Biochemist: The target is an EfeO-type cupredoxin-like domain-containing protein from Alphaproteobacteria.

Target sequence: MAEKDIIFSRLALSLAAAATALPAMAAPLHLVLESHHFTPDHITVPAGKRFKLLVTSHDTTPDEFESPDLRVEKILMPGQTITVMAGPLSPGRYKFYDDYHPESAHGIVEAK

Starting minibinder sequence: QTPAERRRDYLVRNFYRFKAEGGPDQARRFVERAREYLRQAQDPDGRDPPDDPDDPEYRVLFDALKEIVEREEAAAA

Predicted starting complex, target first:
């Protein structure tokens, strides 16, 4: 009886294969603002689709995520992670910045 | 004092340091944006989903911003 249960080992193998494909494909876009610099400061999104950004501040003063191009303006307090919903975008480049430190804290969303 | 109350107090003190160091125009712009953030939580326009003030992650932020706005409006009256 136990020696003929080759089916059990086949089922176990198929379950293991299914677990590896999905988590890597769903990773959110995440920006970190630290020392008045965004990292990364150039991100790519699919044109024509809505997208989500997570933005985390490691600064010790109030900041902002601001983009007239994306029609977004959100407060970003020390230690906060905010969610930015944007798009759909035509192909192109779209600027963002921290209005309190625009000379250093800026970047680009590229839709393509 | 709870951890949430300490975090809220930290954010409020953080704003007042920001005001003292950056001056009145910078502080006024922040307060205007904080007021808009609080208003959007009550009547969102649908472009950005509003942060949920009942989510513990955001409750501290809303409480801190509300205190800042109330104090600044009282000082301007």
């Amino acid at each position: 009886m136990a020696e003929k249960d080759i089916i059990f080992s086949r089922l176990a193998l198929s379950l293991a294969a299914a677990a590896t494909a999905l988590p890597a494909m769903a990773a959110p876009l995440h920006l970190v603002l630290e020392s008045h610099h965004f990292t990364p400061d150039h991100i790519t999104v699919p044109a024509g689709k809505r997208f989500k950004l997570l933005v985390t501040s490691h600064d010790t003063t109030p900041d902002e995520f601001e983009s007239p191009d994306l029609r977004v303006e959100k407060i970003l307090m020390p230690g906060q992670t905010i969610t930015v919903m944007a798009g759909p975008l035509s192909p192109g480049r779209y600027k963002f910045y921290d209005d309190y430190h625009p000379e250093s804290a800026h970047g680009i969303v590229e839709a393509k | 004092q709870t951890p949430a109350e300490r975090r809220r107090d930290y954010l409020v003190r953080n704003f007042y340091r920001f005001k003292a160091e950056g001056g009145p125009d910078q502080a006024r712009r922040f307060v205007e944006r904080a007021r808009e953030y609080l208003r959007q939580a009550q009547d969102p326009d649908g472009r950005d989903p509003p942060d949920d003030p009942d989510d513990p992650e955001y409750r501290v932020l809303f409480d801190a911003l509300k205190e800042i706005v109330e104090r600044e409006e009282a000082a301007a009256a």

Every structure and outcome here is a computed prediction, with no laboratory measurement behind it.

The first variant changes binder Asp51 to Tyr. What happens?

Structural biologist: Asp51 sits in a loop and only grazes target Lys74. With tyrosine, the modelled interface deteriorates sharply, and no reliable binding pose emerges. The ring may be too bulky, or the negative charge near that lysine may matter more than the light contact suggests.

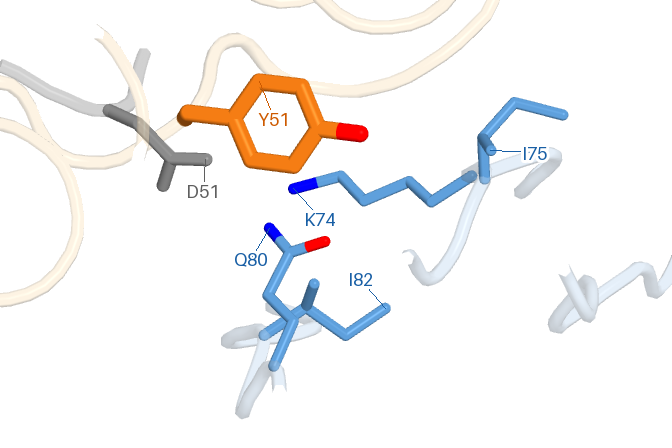
Binder Asp51 to Tyr, with the old side chain gray, the new one orange, and target Lys74, Ile75, Gln80 and Ile82 blue. Dashes in these pictures mark polar contacts in a single prediction; the text goes by what most predictions agree on, which may be fewer bonds.

Biochemist: What about Gln26 to Ala, in the binder's second helix?

Structural biologist: Gln26 rests against target Tyr100. The substitution brings a large deterioration and leaves the binder's placement uncertain. Alanine is probably too short to cover the tyrosine ring.

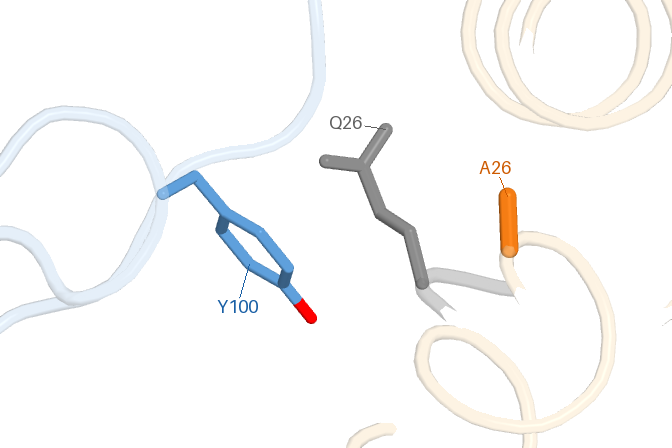
Gln26 to Ala, overlaid on the parent's pose beside target Tyr100.

Biochemist: And Glu57 to Arg, in its third helix?

Structural biologist: Glu57 hardly reaches target Thr81. The modelled interface deteriorates badly, with no dependable pose. Reversing the charge could disturb the binder itself, but so faint a contact doesn't explain the result.

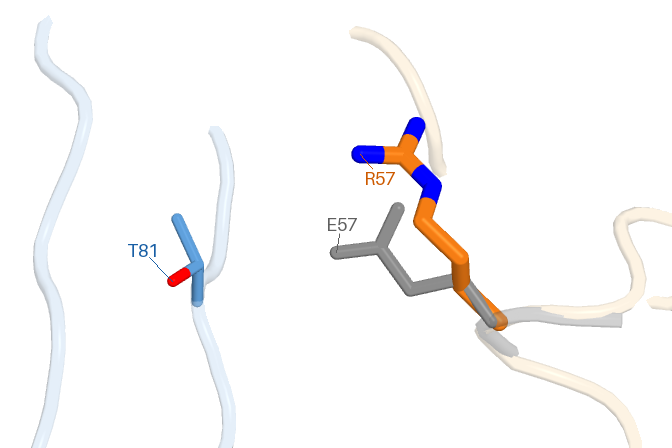
Glu57 to Arg, overlaid on the parent's pose near target Thr81.

Biochemist: How does the binder fare with Asn14 to Phe and Arg47 to Pro together?

Structural biologist: Asn14, in the first helix, hydrogen-bonds to the backbone of target Thr60 and lies against Pro78. The binder's loop residue Arg47 sits near a like charge, target Arg71. The deterioration is severe, and the prediction cannot settle on a pose. Phenylalanine might crowd the site or proline might distort the loop, but their effects can't be separated.

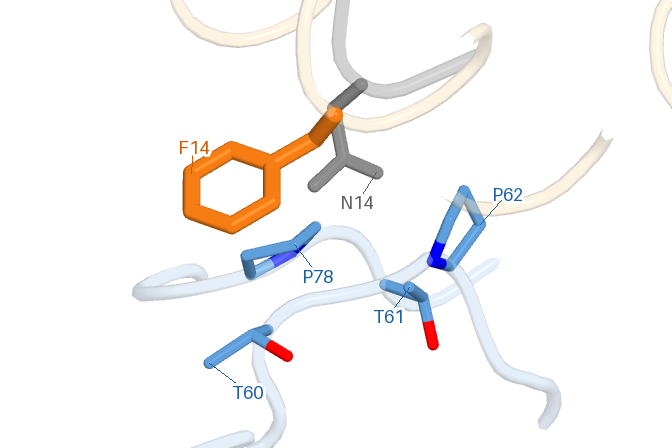
Asn14 to Phe, with target Thr60, Thr61, Pro62 and Pro78.

Biochemist: What does Asp48 to Ser do in the binder's loop?

Structural biologist: Asp48 brushes target Val72 and Lys74. The modelled interface deteriorates, leaving no trustworthy contacts to inspect. Losing a negative charge near the lysine is a plausible cause.

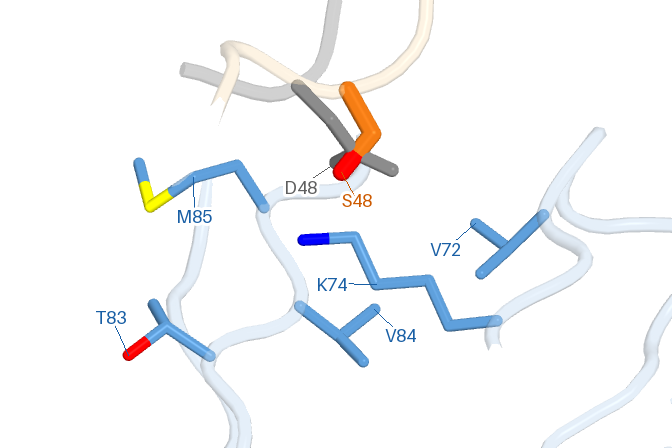
Asp48 to Ser, with target Val72, Lys74, Thr83 and Met85.

Biochemist: And changing its neighbour, Pro49 to Tyr?

Structural biologist: Pro49 leans on target Met85. Here the modelled interface deteriorates greatly, and the binder finds no convincing position. Proline may hold the loop in a shape that a large aromatic residue cannot maintain.

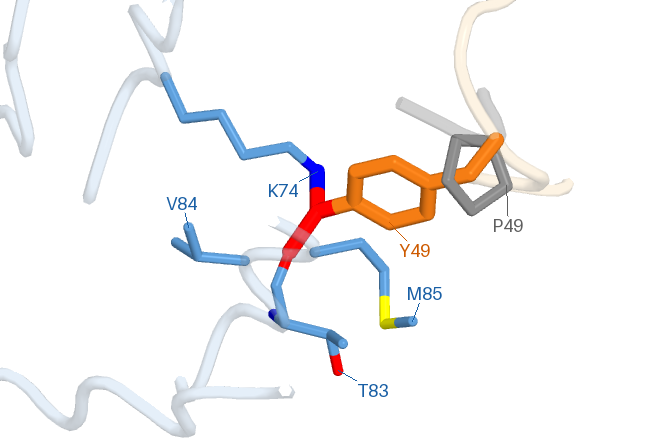
Pro49 to Tyr, with target Lys74, Thr83, Val84 and Met85.

Biochemist: What follows from Phe18 to Leu, in the binder's first helix?

Structural biologist: Phe18 lies against target Pro62 and Tyr100. With leucine the modelled interface deteriorates, and the pose becomes doubtful. Leucine is still hydrophobic, so the site probably favors a flat aromatic face against those two rings.

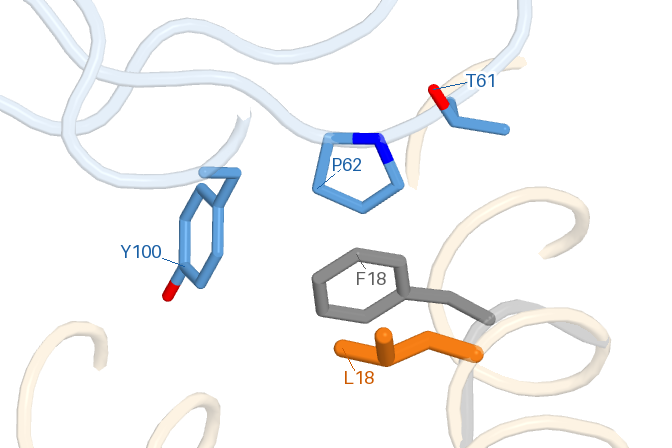
Phe18 to Leu, overlaid on the parent's pose with target Thr61, Pro62 and Tyr100.

Biochemist: What about Leu61 to Val, in its third helix?

Structural biologist: Leu61 contacts target Met77 and Gln80. The modelled interface improves greatly, and this variant replaces the starting design as the parent. Val61 keeps only the Gln80 contact, while binder Phe30 gains one with target Tyr100. The shorter side chain may let the helices settle more snugly onto the target.

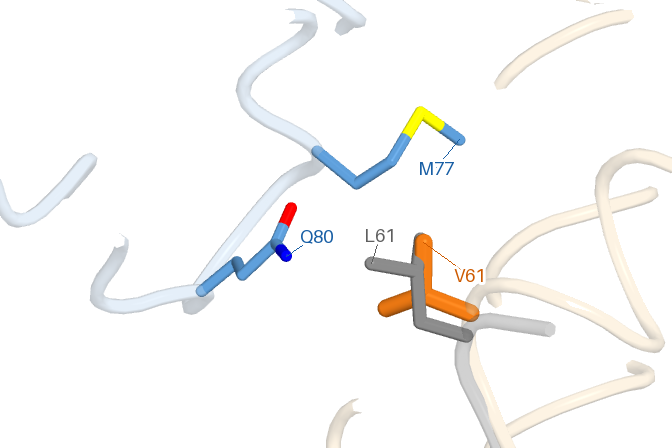
Leu61 to Val, with target Met77 and Gln80.

Biochemist: On that parent, what comes of Tyr10 to Glu with Gln26 to Asn?

Structural biologist: Binder Tyr10, in the first helix, skims target Thr60 and Pro78, and Gln26 still meets target Tyr100. The pair makes the modelled interface deteriorate steeply, with no credible pose. Either trading a ring for a charge or shortening the amide side chain could be responsible.

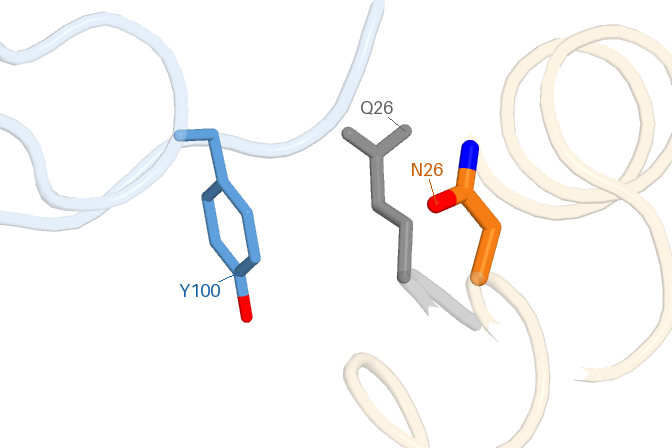
Gln26 to Asn, overlaid on the parent's pose beside target Tyr100.

Biochemist: And binder Leu11 to Glu?

Structural biologist: Leu11, also in the first helix, presses against target Met77. There is a large deterioration, and no clear placement remains. Burying a carboxylate against methionine would cost it its surrounding water without supplying a partner charge, which is the likely problem.

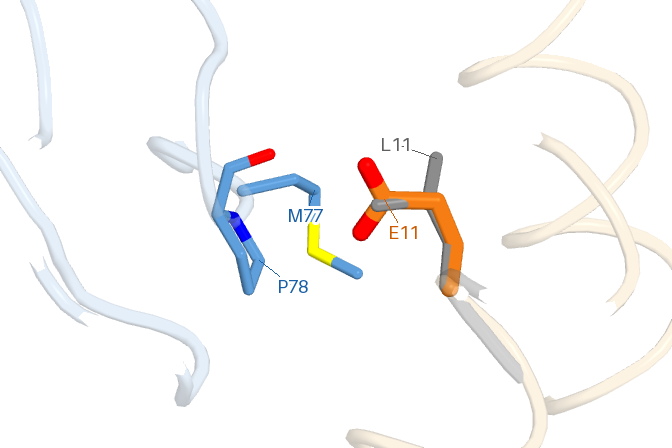
Leu11 to Glu, overlaid on the parent's pose with target Met77 and Pro78.

Biochemist: How does binder Asn14 to Ser turn out?

Structural biologist: Asn14 has its hydrogen bond to the target's Thr60 backbone and its contact with Pro78. With serine the modelled interface improves substantially, giving a new parent. Ser14 gives up the hydrogen bond but stays against target Pro78, and binder Tyr10 now settles onto that proline too. A small residue seems to allow a closer fit that is worth more than the bond.

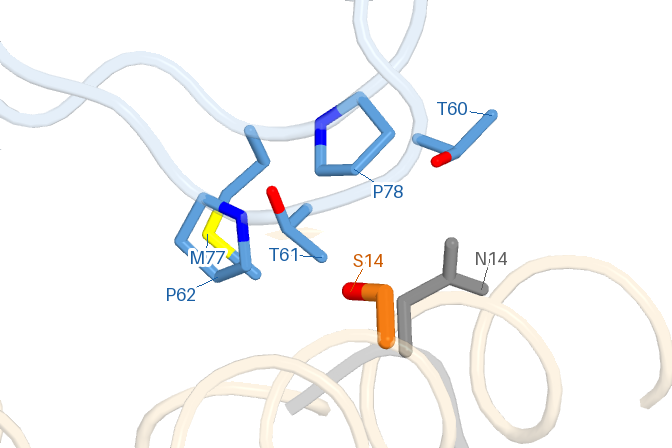
Asn14 to Ser, with target Thr60, Thr61, Pro62, Met77 and Pro78.

Biochemist: What about Gln26 to Val with Arg33 to Gln, both in the binder's second helix?

Structural biologist: Gln26 touches target Tyr100, while Arg33 lies along target Glu73 and Ile75, forming a salt bridge with the glutamate. The modelled interface is essentially unchanged, so the parent stays. Val26 keeps the tyrosine contact. Gln33 hydrogen-bonds to target Glu64, Glu73 and Tyr100 and still touches Ile75, and the backbone of binder Phe30 gains a hydrogen bond to that tyrosine. These bonds may offset the lost salt bridge.

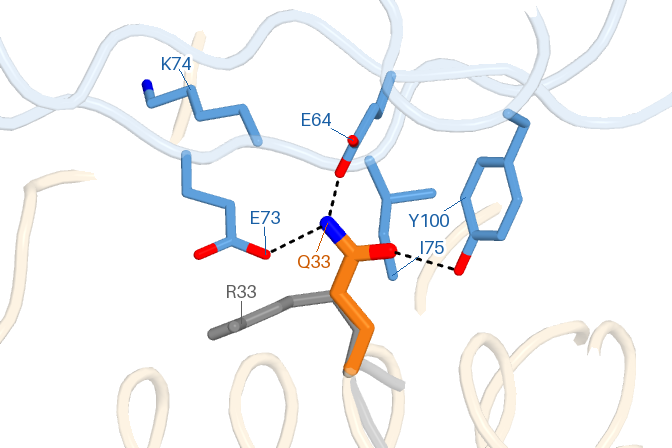
Arg33 to Gln, with target Glu64, Glu73, Ile75 and Tyr100.

Biochemist: And Arg29 to Val, in the same helix?

Structural biologist: Arg29 forms a salt bridge with target Asp99 and rests on Tyr100. The modelled interface deteriorates heavily. Val29 makes no lasting contact, and the pose shifts. Binder Phe30 picks up target Pro78, but binder Arg7 loses its hydrogen bond to that proline's backbone, and binder Leu11 and Phe18 come away from target Met77 and Tyr100, respectively. The arginine probably helps fix the binder's orientation.

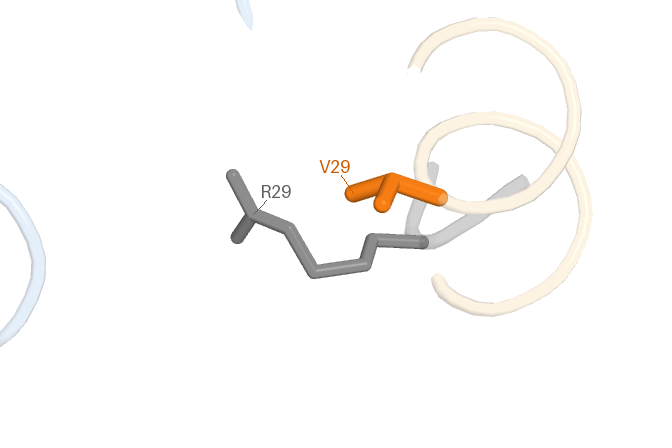
Arg29 to Val, with the parent overlaid on the new pose and no target residue near enough to draw.

Biochemist: What happens with binder Arg33 to Trp?

Structural biologist: The parent's Arg33 pairs with target Glu73 and touches Ile75. Tryptophan makes the modelled interface deteriorate. It contacts target Glu73, Lys74 and Ile75 and hydrogen-bonds to the Glu73 backbone, but the salt bridge goes, and binder Leu65 loses target Met77. This acidic patch seems to prefer a flexible, polar partner to a bulky ring.

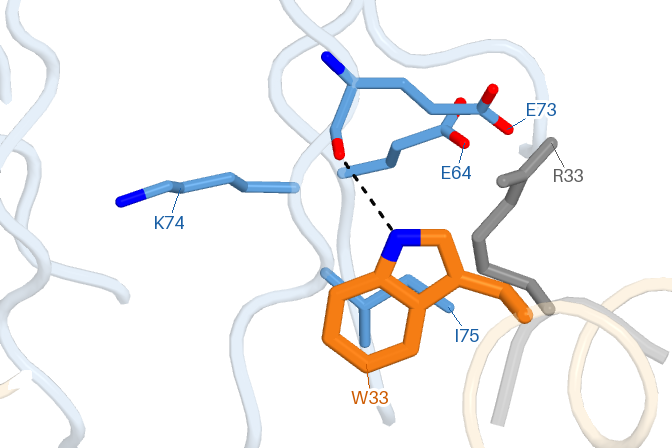
Arg33 to Trp, with target Glu64, Glu73, Lys74 and Ile75.

Biochemist: And Phe15 to Val, in the binder's first helix?

Structural biologist: Phe15 makes only glancing contact with target Pro62. The deterioration is large. Val15 lightly touches target Pro62 and Met77, so the contacts offer little explanation. Perhaps the ring supports the binder's own helix packing.

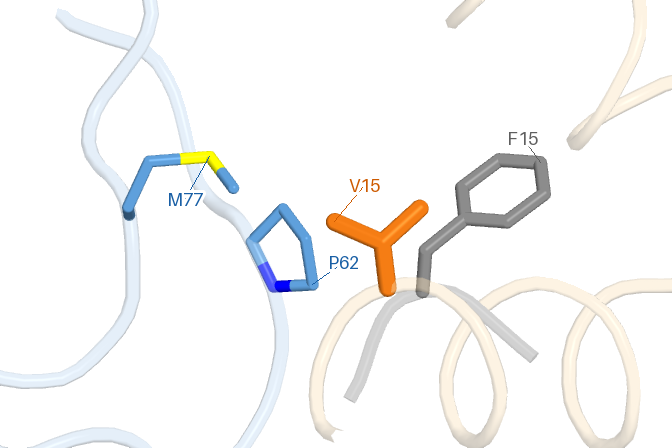
Phe15 to Val, with target Pro62 and Met77.

Biochemist: What do Gly22 to Leu and Pro50 to Ala do together?

Structural biologist: Neither Gly22, in the binder's first helix, nor Pro50, in its loop, touches the target consistently. The modelled interface improves, and both substitutions pass into the parent. Leu22 reaches target His101, and Ala50 meets target Thr83. Binder Asp48 gains a salt bridge with target Lys74, although binder Gln26 leaves target Tyr100. Added hydrophobic surface and a more adaptable loop may both help, but neither substitution can take the credit alone.

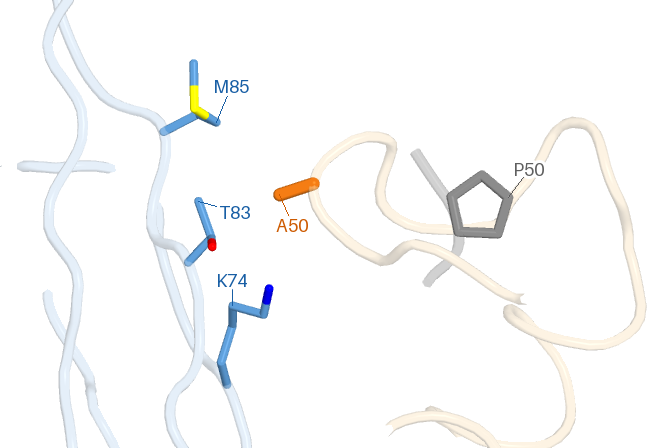
Pro50 to Ala, with the parent overlaid on the new pose near target Lys74, Thr83 and Met85.

Biochemist: How about binder Arg17 to Tyr with Phe18 to Tyr?

Structural biologist: Both first-helix residues contact target Thr61, and Phe18 also covers target Pro62 and Tyr100. The modelled interface deteriorates sharply. Tyr18 retains those contacts, but Tyr17 has no stable partner, and binder Leu22 loses target His101. The cause could be the missing arginine, the added hydroxyl at position 18, or both.

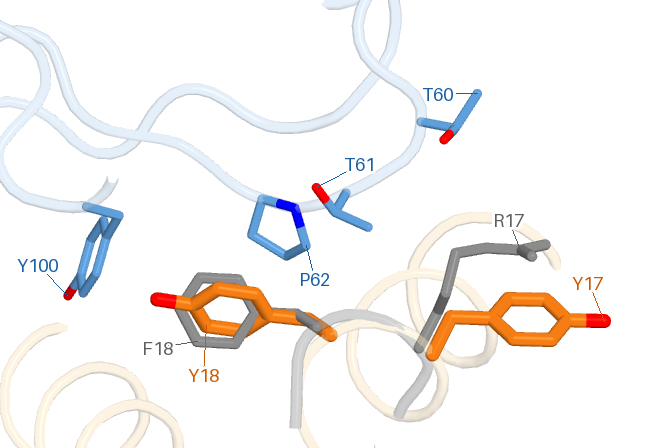
Arg17 to Tyr and Phe18 to Tyr, with target Thr60, Thr61, Pro62 and Tyr100.

Biochemist: And binder Phe18 to Ile by itself?

Structural biologist: The parent's ring sits against target Thr61, Pro62 and Tyr100. Isoleucine brings a severe deterioration, with no reliable pose. As with leucine, a branched aliphatic side chain appears to be a poor substitute for the aromatic face.

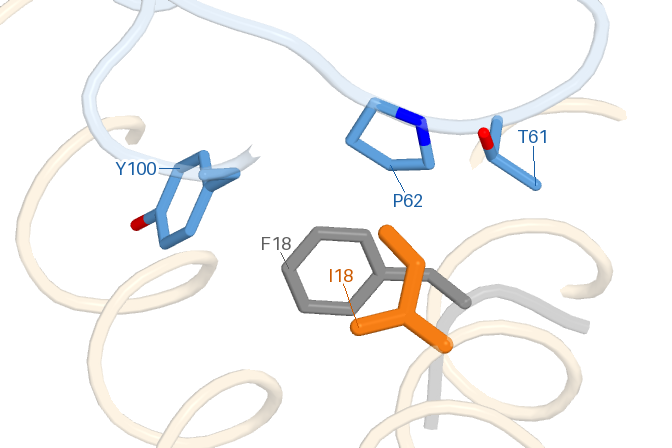
Phe18 to Ile, overlaid on the parent's pose with target Thr61, Pro62 and Tyr100.

Biochemist: What about Ile68 to Leu, in the binder's third helix?

Structural biologist: Ile68 just reaches target Met77. The modelled interface holds about steady, and the parent is kept. Leu68 has no persistent target contact, which suggests that this marginal position tolerates a conservative swap.

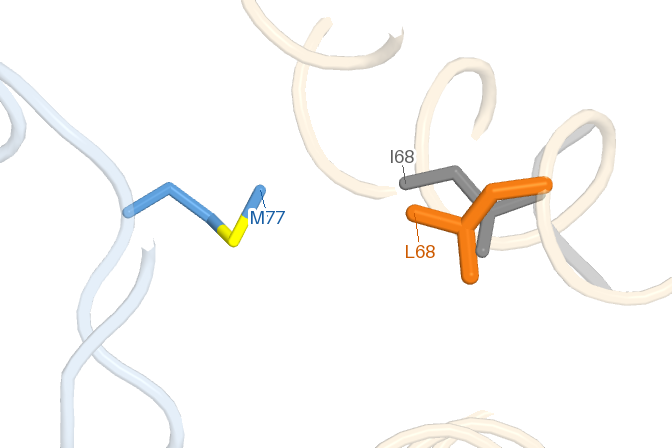
Ile68 to Leu, with target Met77.

Biochemist: Which design comes out best overall?

Structural biologist: It is the one carrying Leu61 to Val, Asn14 to Ser, Gly22 to Leu and Pro50 to Ala. Its modelled interface is greatly improved over the start and is predicted with confidence.

Final sequence: QTPAERRRDYLVRSFYRFKAELGPDQARRFVERAREYLRQAQDPDGRDPADDPDDPEYRVVFDALKEIVEREEAAAA

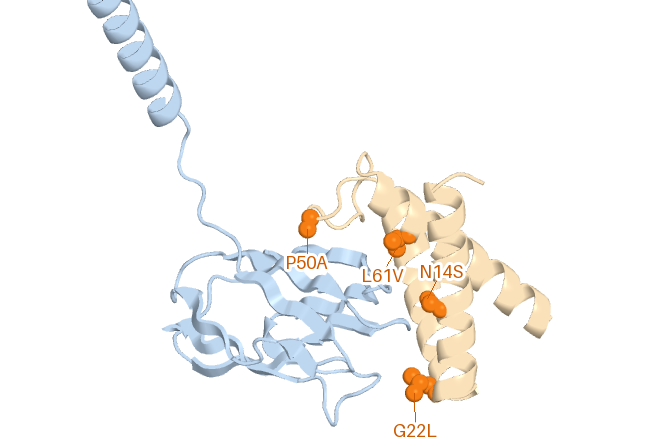
The whole final complex, with the target pale blue, the binder pale orange and the side chains that differ from the start as orange spheres.

Biochemist: So what does this target want from a binder?

Structural biologist: The predictions favor a hydrophobic centre, with binder Leu11 on target Met77 and Pro78, binder Phe18 on target Pro62 and Tyr100, and binder Phe30 spanning target Pro62, Ile75, Met77 and Tyr100. Beside these they favor compact binder residues, serine at 14 and valine at 61. Leu22 and Ala50, as a pair, extend the contact to target His101 and Thr83.

Around that centre they favor complementary charges: binder Arg29 for target Asp99, and binder Asp48 and Asp51 for target Lys74. Binder position 33 suits a polar partner for target Glu73, either arginine or, at least alongside Val26, glutamine.

They argue against putting an acid at binder position 11, an aliphatic residue at 18 or a bulky ring at 33, 49 or 51, and against trimming Gln26 to alanine or removing the charges at 29 and 48. They also favor keeping binder Phe15 and Glu57, even though neither makes much contact with the target.